Interviewer: A phenylalanine sits among the strands of this site, in a largely hydrophobic surface dotted with charges. The target is the ATP synthase epsilon chain from Candidatus Lambdaproteobacteria, or possibly one domain of it.

Its sequence is: MSLILEIITPKARMVEVETTEVTLPGELGELGVLAGHIPLLTSLKSGVLRYQSVKETKAFAIHFGFAEIFNNRVTVLAKEAEAGALIDGAHAQAEVQRLHEALNSCEKSSKEEAKLIQELTKAETRLLASKS

The starting nanobody, numbered sequentially along its chain, is: QVKLQESGGGLVQPGESLTLSCAVSVRVSSIQLRGWYRQAPGKQREMVASILSNGRIYYLDSVKGRFTVSRDNTKNTVKLQMNSLKPEDTAIYYCNAWLFLGDDLGEYWGQGTQVTVSS

In silico complex, binder last:
């Protein structure tokens, strides 16, 4: 009645735990996974991964990745993964505000705008993960 | 740069077999996820078969039992054995890989190889 969650980055296996539920930031929206889930392979957008750990929900900010769900195992490959508890929420909030201001002043449909949108998405994800 | 190159496509009759190969410019053992996708005219690209870093394998239901995906670390290739081919299997077949390179994660695609099963 449980899942194994594994989060892997180039630097380390960040997580390998037994859990009852994982929520993933899937390309088409939030995806909830329980034991018995059918096989699924999907890319992940920047977003917050959540899982149940004994007495609390834990969160990770994921910044480009892929998930496989197979035989009650959820394996996440991520370029970057940050534990929400270790994210400086005040810094993330300040970055969100700075990036909004930069976007308001940049040339529309430019390479600069595209880069700022990606940075803003990452900062917003980090902020959300820090609150959970 | 990571390069994936497919080969082995062609025209065959129903019931015949083909073996597709994907030559990979990095060691196959360093790939975290590898697989084969296909796209028929007018349809969306779909995953056909995939091998994970731990050896777990996924197959599309319509090809299960007929197709076998494998890797050959010695030849640095990923293969798709396609048996009992049907006209419905006609598509461009693409090799795909996700891998870690340095401190980065990337997704890579080959250019595709045509498989045509005559109707």
């Amino acid at each position: 009645m449980s899942l194994i969650l594994e989060i892997i980055t180039p630097k380390a296996r960040m997580v390998e735990v037994e859990t009852t539920e994982v929520t993933l930031p899937g390309e088409l929206g939030e995806l909830g996974v329980l034991a018995g889930h059918i096989p699924l392979l999907t890319s992940l957008k920047s977003g917050v991964l959540r899982y149940q750990s004994v007495k609390e929900t834990k969160a990770f900010a994921i910044h480009f990745g892929f998930a496989e769900i197979f035989n009650n195992r959820v394996t996440v490959l991520a370029k970057e993964a940050e534990a929400g508890a270790l994210i400086d929420g005040a810094h993330a909030q300040a970055e969100v505000q700075r990036l909004h201001e930069a976007l308001n002043s940049c040339e529309k449909s430019s390479k600069e705008e595209a880069k700022l949108i990606q940075e803003l998405t990452k900062a917003e994800t980090r902020l959300l993960a820090s609150k959970s | 740069q990571v390069k994936l190159q497919e080969s082995g496509g062609g025209l065959v009759q129903p019931g015949e077999s083909l073996t597709l190969s994907c030559a990979v410019s990095v060691r196959v053992s360093s790939i975290q996820l590898r697989g084969w996708y296909r796209q028929a005219p007018g349809k969306q690209r779909e995953m056909v078969a995939s091998i994970l870093s731990n050896g777990r394998i996924y197959y599309l239901d319509s090809v299960k039992g007929r197709f076998t995906v494998s890797r050959d670390n010695t030849k640095n290739t990923v293969k798709l054995q396609m048996n009992s081919l049907k006209p419905e299997d006609t598509a461009i077949y693409y090799c795909n890989a996700w891998l870690f390179l340095g401190d980065d994660l990337g997704e890579y695609w080959g250019q595709g190889t045509q498989v045509t099963v005559s109707s």

How do the two meet?

Designer: Every structure and binding change here comes from computer prediction, with nothing measured in a lab. That phenylalanine is the target's Phe66, contacted by the binder's Leu33 in CDR1 and Trp98 in CDR3. The rest of CDR3 reaches toward the target's Pro10 and Lys79, while CDR2 lies along Pro39, Leu41, Glu68 and Phe70.

Interviewer: What does Asp104Tyr do, in the binder's CDR3?

Designer: Asp104 rests against the target's Lys79 and forms a salt bridge with it. The replacement is predicted to be very harmful, leaving no reliable binding pose. Tyrosine is neutral and much bulkier, so the lost charge pairing is a likely cause, perhaps compounded by size.

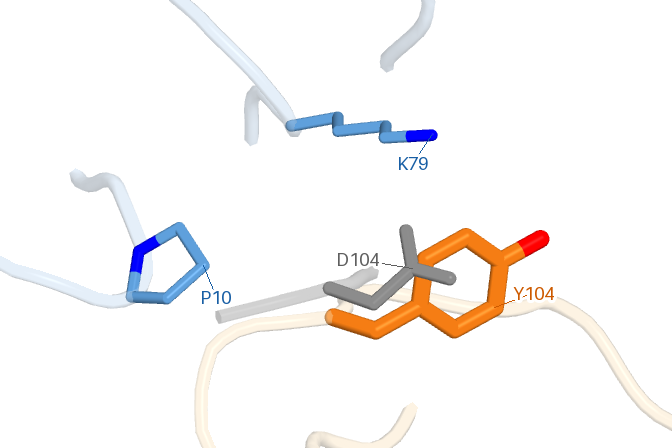
Asp104Tyr laid onto the earlier pose near Pro10 and Lys79, with the old side chain gray, the new one orange and target residues blue. Throughout, dashed lines are the polar contacts of just the one model drawn; the text goes by what most predictions agree on, which may be fewer bonds.

Interviewer: And Phe100Asn, in the same loop?

Designer: The ring of Phe100 covers the target's Ile8, Thr9 and Pro10, where a strand runs into a loop. Asparagine is predicted to be severely harmful, and the nanobody's position becomes uncertain. A small polar amide is probably a poor cover for this mostly nonpolar patch.

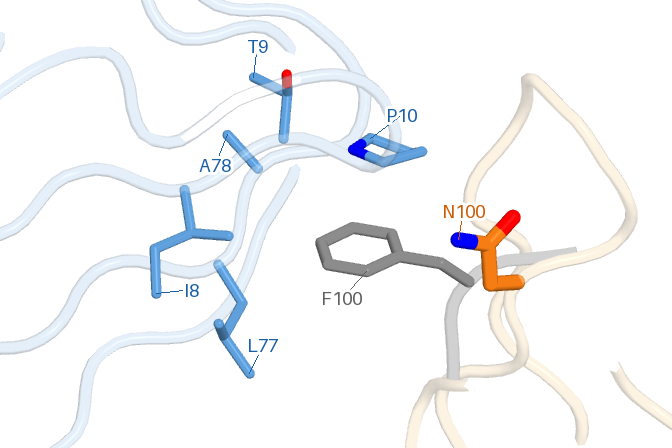
Phe100Asn with the target's Ile8, Thr9, Pro10, Leu77 and Ala78.

Interviewer: What about Phe100Leu?

Designer: This exchanges the ring on that patch for a branched hydrocarbon. It is also predicted to be very harmful, with no dependable pose. Hydrophobicity alone seems insufficient. Leucine lacks phenylalanine's reach and flat face, and aromatic faces often sit well against proline.

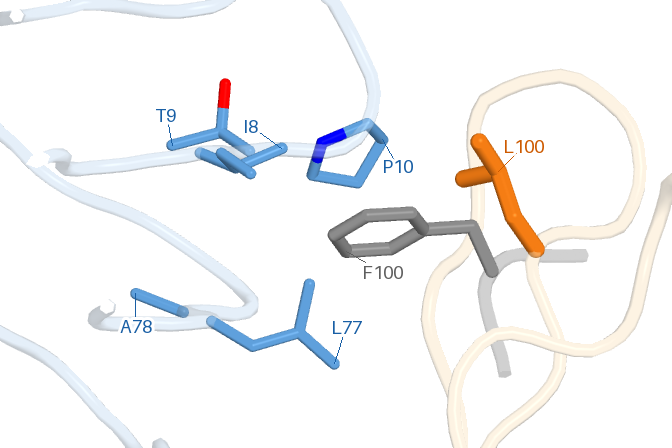
Phe100Leu beside the target's Ile8, Thr9, Pro10, Leu77 and Ala78.

Interviewer: How does Leu33Trp fare in CDR1?

Designer: Leu33 leans on the target's Phe66. The prediction is that tryptophan is highly harmful, and no convincing complex emerges. My inference is that the space beside Phe66 accommodates a leucine but not a rigid double ring.

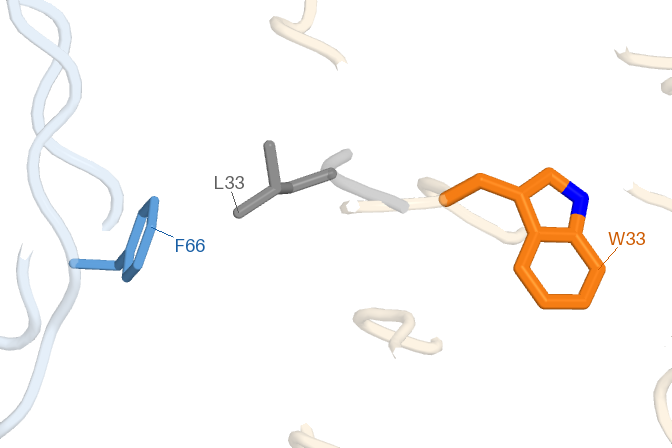
Leu33Trp laid onto the earlier pose beside the target's Phe66.

Interviewer: What happens with Phe100Asp?

Designer: A short acid takes the place of the ring over Ile8, Thr9 and Pro10. That is predicted to be very harmful, and the binding mode is left unresolved. Besides losing the ring's coverage, the binder would probably have to strip water from a charge to bury it here.

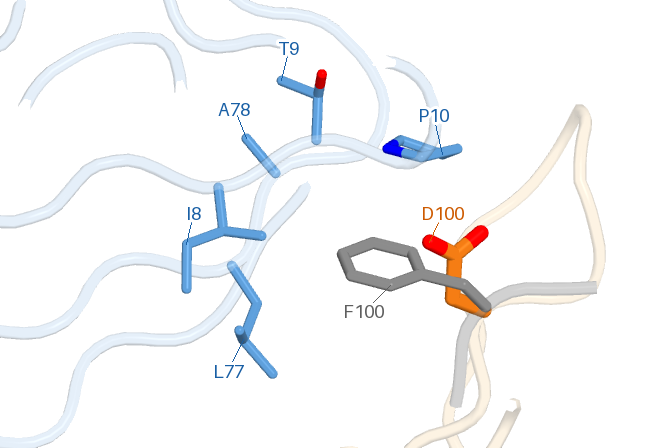
Phe100Asp laid onto the earlier pose near the target's Ile8, Thr9 and Pro10.

Interviewer: And the opposite charge, Phe100Lys?

Designer: A long, flexible chain replaces the same ring. Lysine too is predicted to be strongly harmful, without a trustworthy pose. Polar, aliphatic, acidic and basic replacements all fare badly, which points to the missing ring as the shared problem. The starting sequence remains the working design.

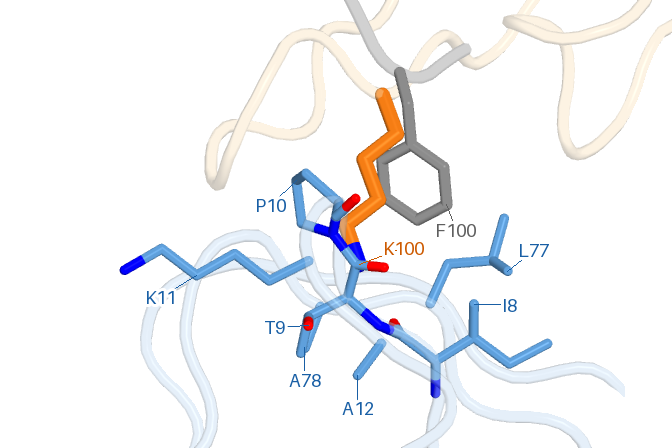
Phe100Lys with target residues including Ile8, Thr9, Pro10 and Lys11.

Interviewer: In CDR2, what comes of Tyr58Met?

Designer: Tyr58 lies against the target's Pro39 and Leu41. Methionine is predicted to be very helpful, and this becomes the working design. Met58 keeps those contacts and also reaches Phe70. Nearby, the binder's Leu52 picks up Phe70, and its Ser53 hydrogen-bonds to Glu68, including through the backbone. The binder's framework Met47 leaves Leu41, and its Arg56 loses a salt bridge to Glu68. A slimmer, flexible side chain seems to let CDR2 settle into a better fit despite those losses.

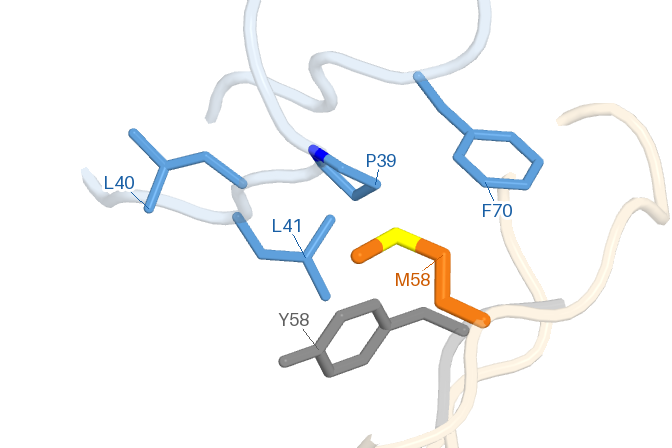
Tyr58Met among the target's Pro39, Leu40, Leu41 and Phe70.

Interviewer: What does Gly102Tyr do to that design?

Designer: Gly102, in CDR3, only grazes the target's Pro10. The replacement is predicted to be harmless but brings no clear gain, so it is not kept. Tyrosine makes the same marginal contact, suggesting that its ring finds little target surface to cover.

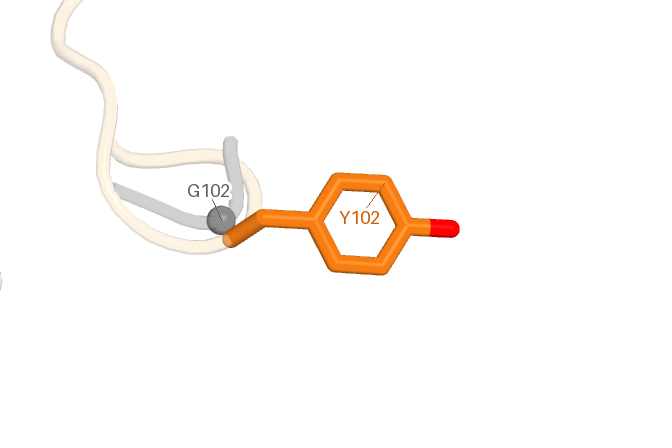
Gly102Tyr, with no target residue close enough to be drawn.

Interviewer: And Ser50Glu, in CDR2?

Designer: Ser50 just brushes the target's Leu41. Glutamate is predicted to be very harmful there. It makes fuller contact with Leu41, and the binder's Leu33 gains Leu77, but more contact need not mean a better interface. Pressing a carboxylate against leucine probably costs it water without supplying a polar partner.

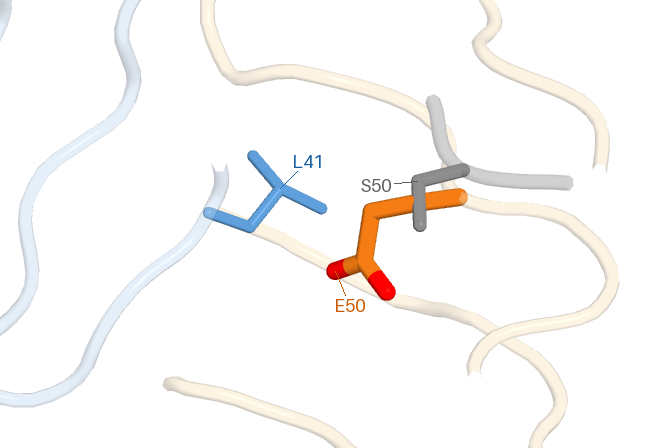
Ser50Glu next to the target's Leu41.

Interviewer: How about Leu101Arg?

Designer: Leu101 follows Phe100 in CDR3 but has no consistent contact with the target. Arginine is predicted to be harmless, and the working design stays as it is. The new side chain finds no lasting partner either, so this position probably faces solvent.

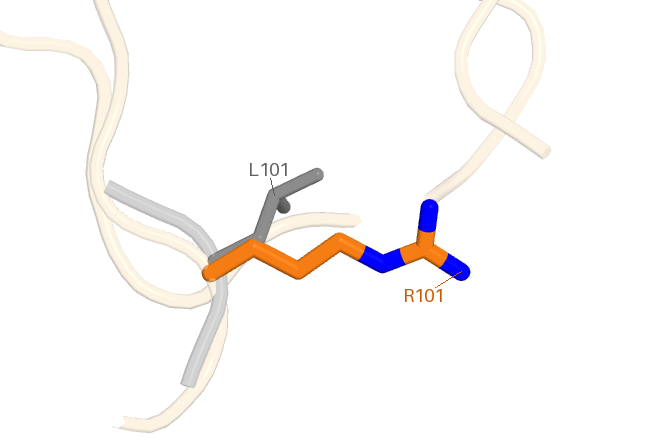
Leu101Arg, with no target residue near enough to show.

Interviewer: What is the outlook for Leu33Lys?

Designer: This swaps the leucine touching the target's Phe66 for a charged residue. It is predicted to be severely harmful, and the nanobody has no well-defined placement. The target's Glu68 is nearby but apparently does not compensate. Together with the tryptophan result, this suggests the position needs both moderate size and nonpolar character.

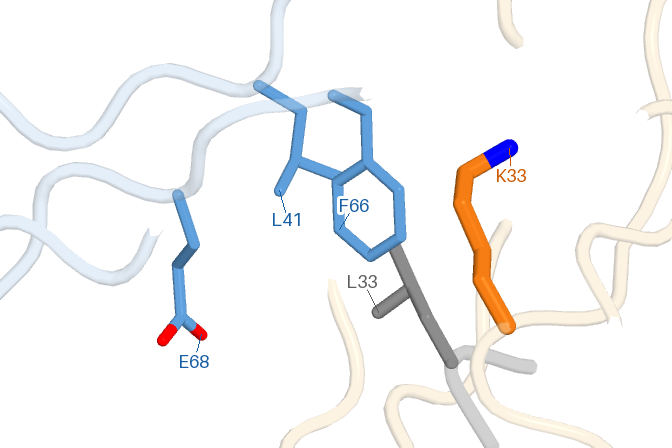
Leu33Lys near the target's Leu41, Phe66 and Glu68.

Interviewer: And Met58Ile?

Designer: Met58 spans the target's Pro39, Leu41 and Phe70. The change is conservative, yet predicted to be very harmful. Isoleucine retains only a faint contact with Pro39. It is shorter and branches next to the backbone, so it probably cannot extend as methionine does. With tyrosine also inferior, reach and flexibility both appear to matter.

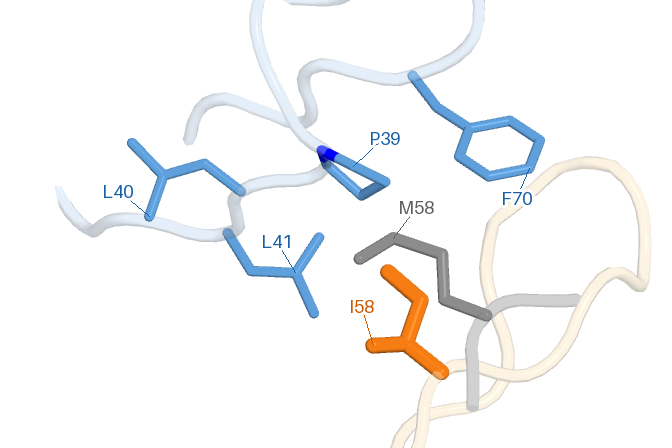
Met58Ile with the target's Pro39, Leu40, Leu41 and Phe70.

Interviewer: What does Asp104Leu give?

Designer: In the working design, Asp104 still pairs with the target's Lys79. Leucine is predicted to be harmful, plainly though not drastically. It merely skims Pro10 and Lys79, and the salt bridge is gone. Both neutral replacements do worse than aspartate, which supports a role for the charge.

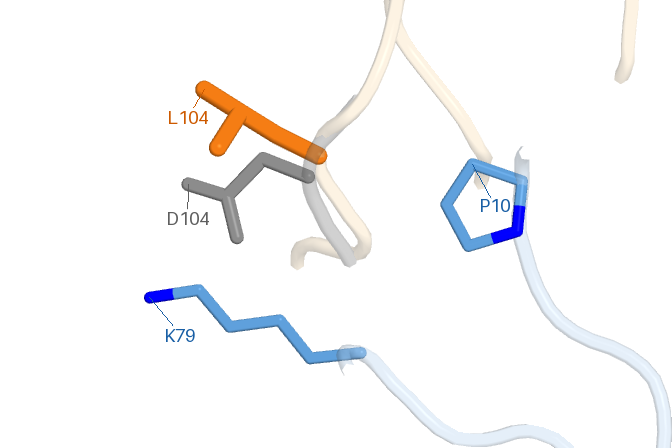
Asp104Leu beside the target's Pro10 and Lys79.

Interviewer: And its neighbor, with Leu105Val?

Designer: Leu105 nestles among the target's Gly65, Leu77, Ala78 and Lys79. Shortening it is predicted to be highly harmful. Valine touches Pro10 and Lys79 but gives up the others, and the binder's Asp104 loses its close packing with Lys79. Leucine's extra length probably fills the space by the strands and helps position the adjacent residue.

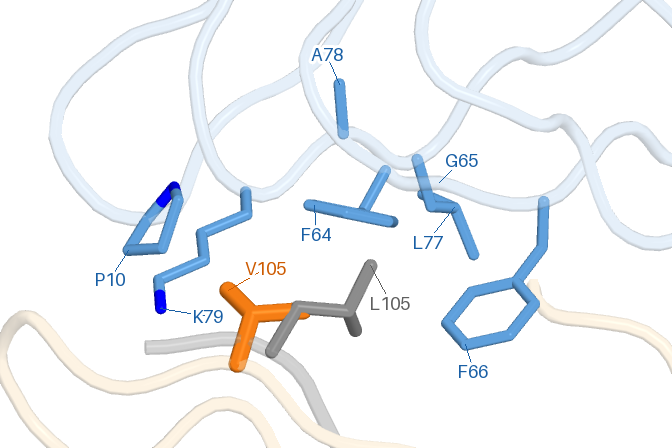
Leu105Val among target residues including Pro10, Gly65, Leu77, Ala78 and Lys79.

Interviewer: What about Ile57Leu, in CDR2?

Designer: Ile57 has only a glancing contact with the target's Phe70. The swap is predicted to be harmless, with no real advantage, and is not carried forward. Leucine stays equally peripheral, so the branching of this side chain seems to matter little.

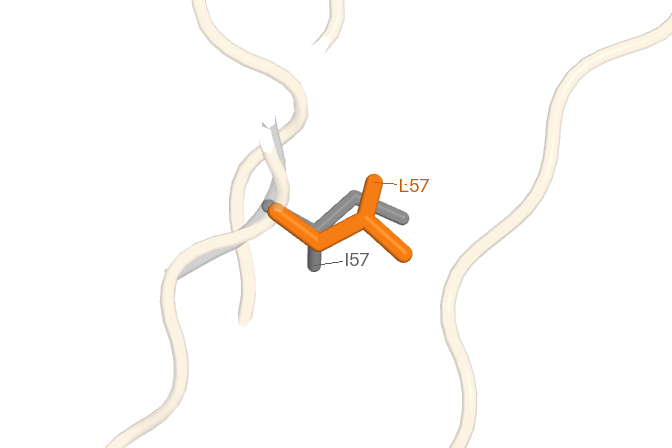
Ile57Leu, with no target residue within drawing range.

Interviewer: How does Leu52Pro turn out?

Designer: Leu52, also in CDR2, sits against the target's Leu41, Glu68 and Phe70. Proline is predicted to be very harmful, and no credible pose remains. It removes leucine's reach and constrains the backbone next to Ser53, which bonds to Glu68. Either effect could be responsible, and this design cannot separate them.

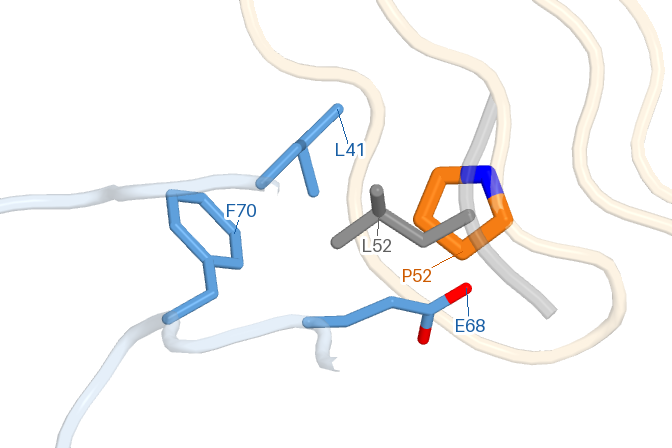
Leu52Pro laid onto the earlier pose near the target's Leu41, Glu68 and Phe70.

Interviewer: And Arg56Ser?

Designer: Arg56, in CDR2, rests on the target's Phe70, having lost its salt bridge when Met58 came in. Serine is predicted to be clearly helpful and joins the working design. It keeps the Phe70 contact, while the binder's Leu33 gains Leu41. Shedding a long, unpaired charge may let the binder sit closer. In the starting pose Arg56 also lies near the target's like-charged Arg73, although the contacts do not establish repulsion as the cause.

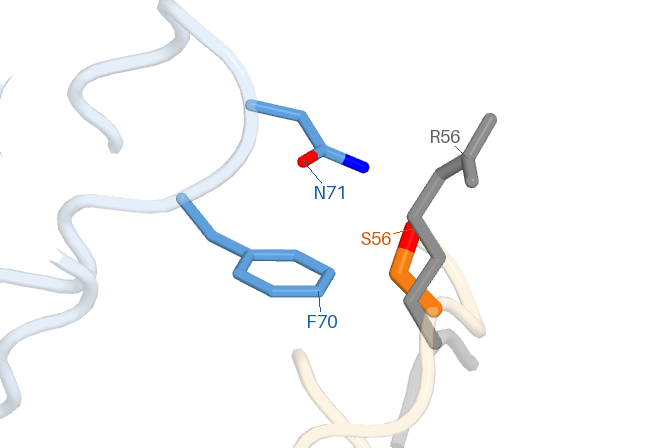
Arg56Ser beside the target's Phe70 and Asn71.

Interviewer: Which design is best overall?

Designer: The one combining Tyr58Met and Arg56Ser. It is predicted to bind far better than the start, and its modelled interface is confident.

Its sequence is: QVKLQESGGGLVQPGESLTLSCAVSVRVSSIQLRGWYRQAPGKQREMVASILSNGSIMYLDSVKGRFTVSRDNTKNTVKLQMNSLKPEDTAIYYCNAWLFLGDDLGEYWGQGTQVTVSS

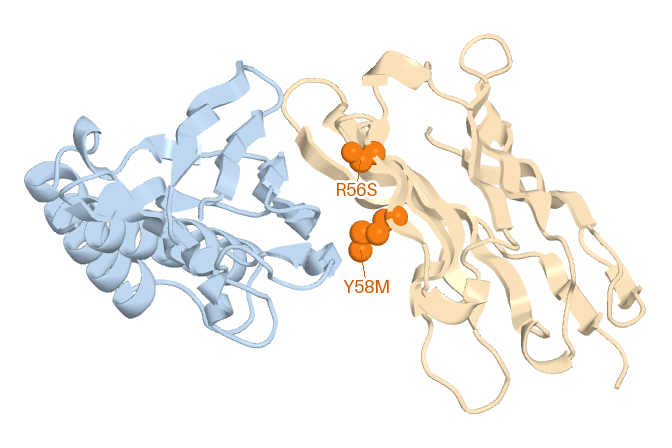
The final complex, with the target pale blue, the binder pale orange and the side chains at replaced positions 56 and 58 as orange spheres.

Interviewer: So what does this target want from a binder?

Designer: The predictions favor closely fitted hydrophobic side chains, supported by well-placed polar ones. In CDR3, that means the ring of Phe100 over the target's Ile8, Thr9 and Pro10, the full length of Leu105 by Leu77 and Ala78, and acidic Asp104 opposite Lys79. In CDR1, they favor medium-sized, nonpolar Leu33 against Phe66. The binder's Trp98 and Gln32 also contact the target's strands, but their importance is untested.

In CDR2, they favor flexible Met58 across the target's Pro39, Leu41 and Phe70, with Leu52 alongside, Ser53 bonding to Glu68 and a small polar residue at 56. Binder positions 57, 101 and 102 tolerate the replacements tried but gain nothing from them.

The predictions argue against putting charge on the nonpolar surface at binder positions 33, 50 or 100, crowding 33, placing proline at 52 or removing the acid at 104. They also disfavor shorter hydrophobic side chains at 58, 100 and 105, where shape and reach seem to count as much as chemistry.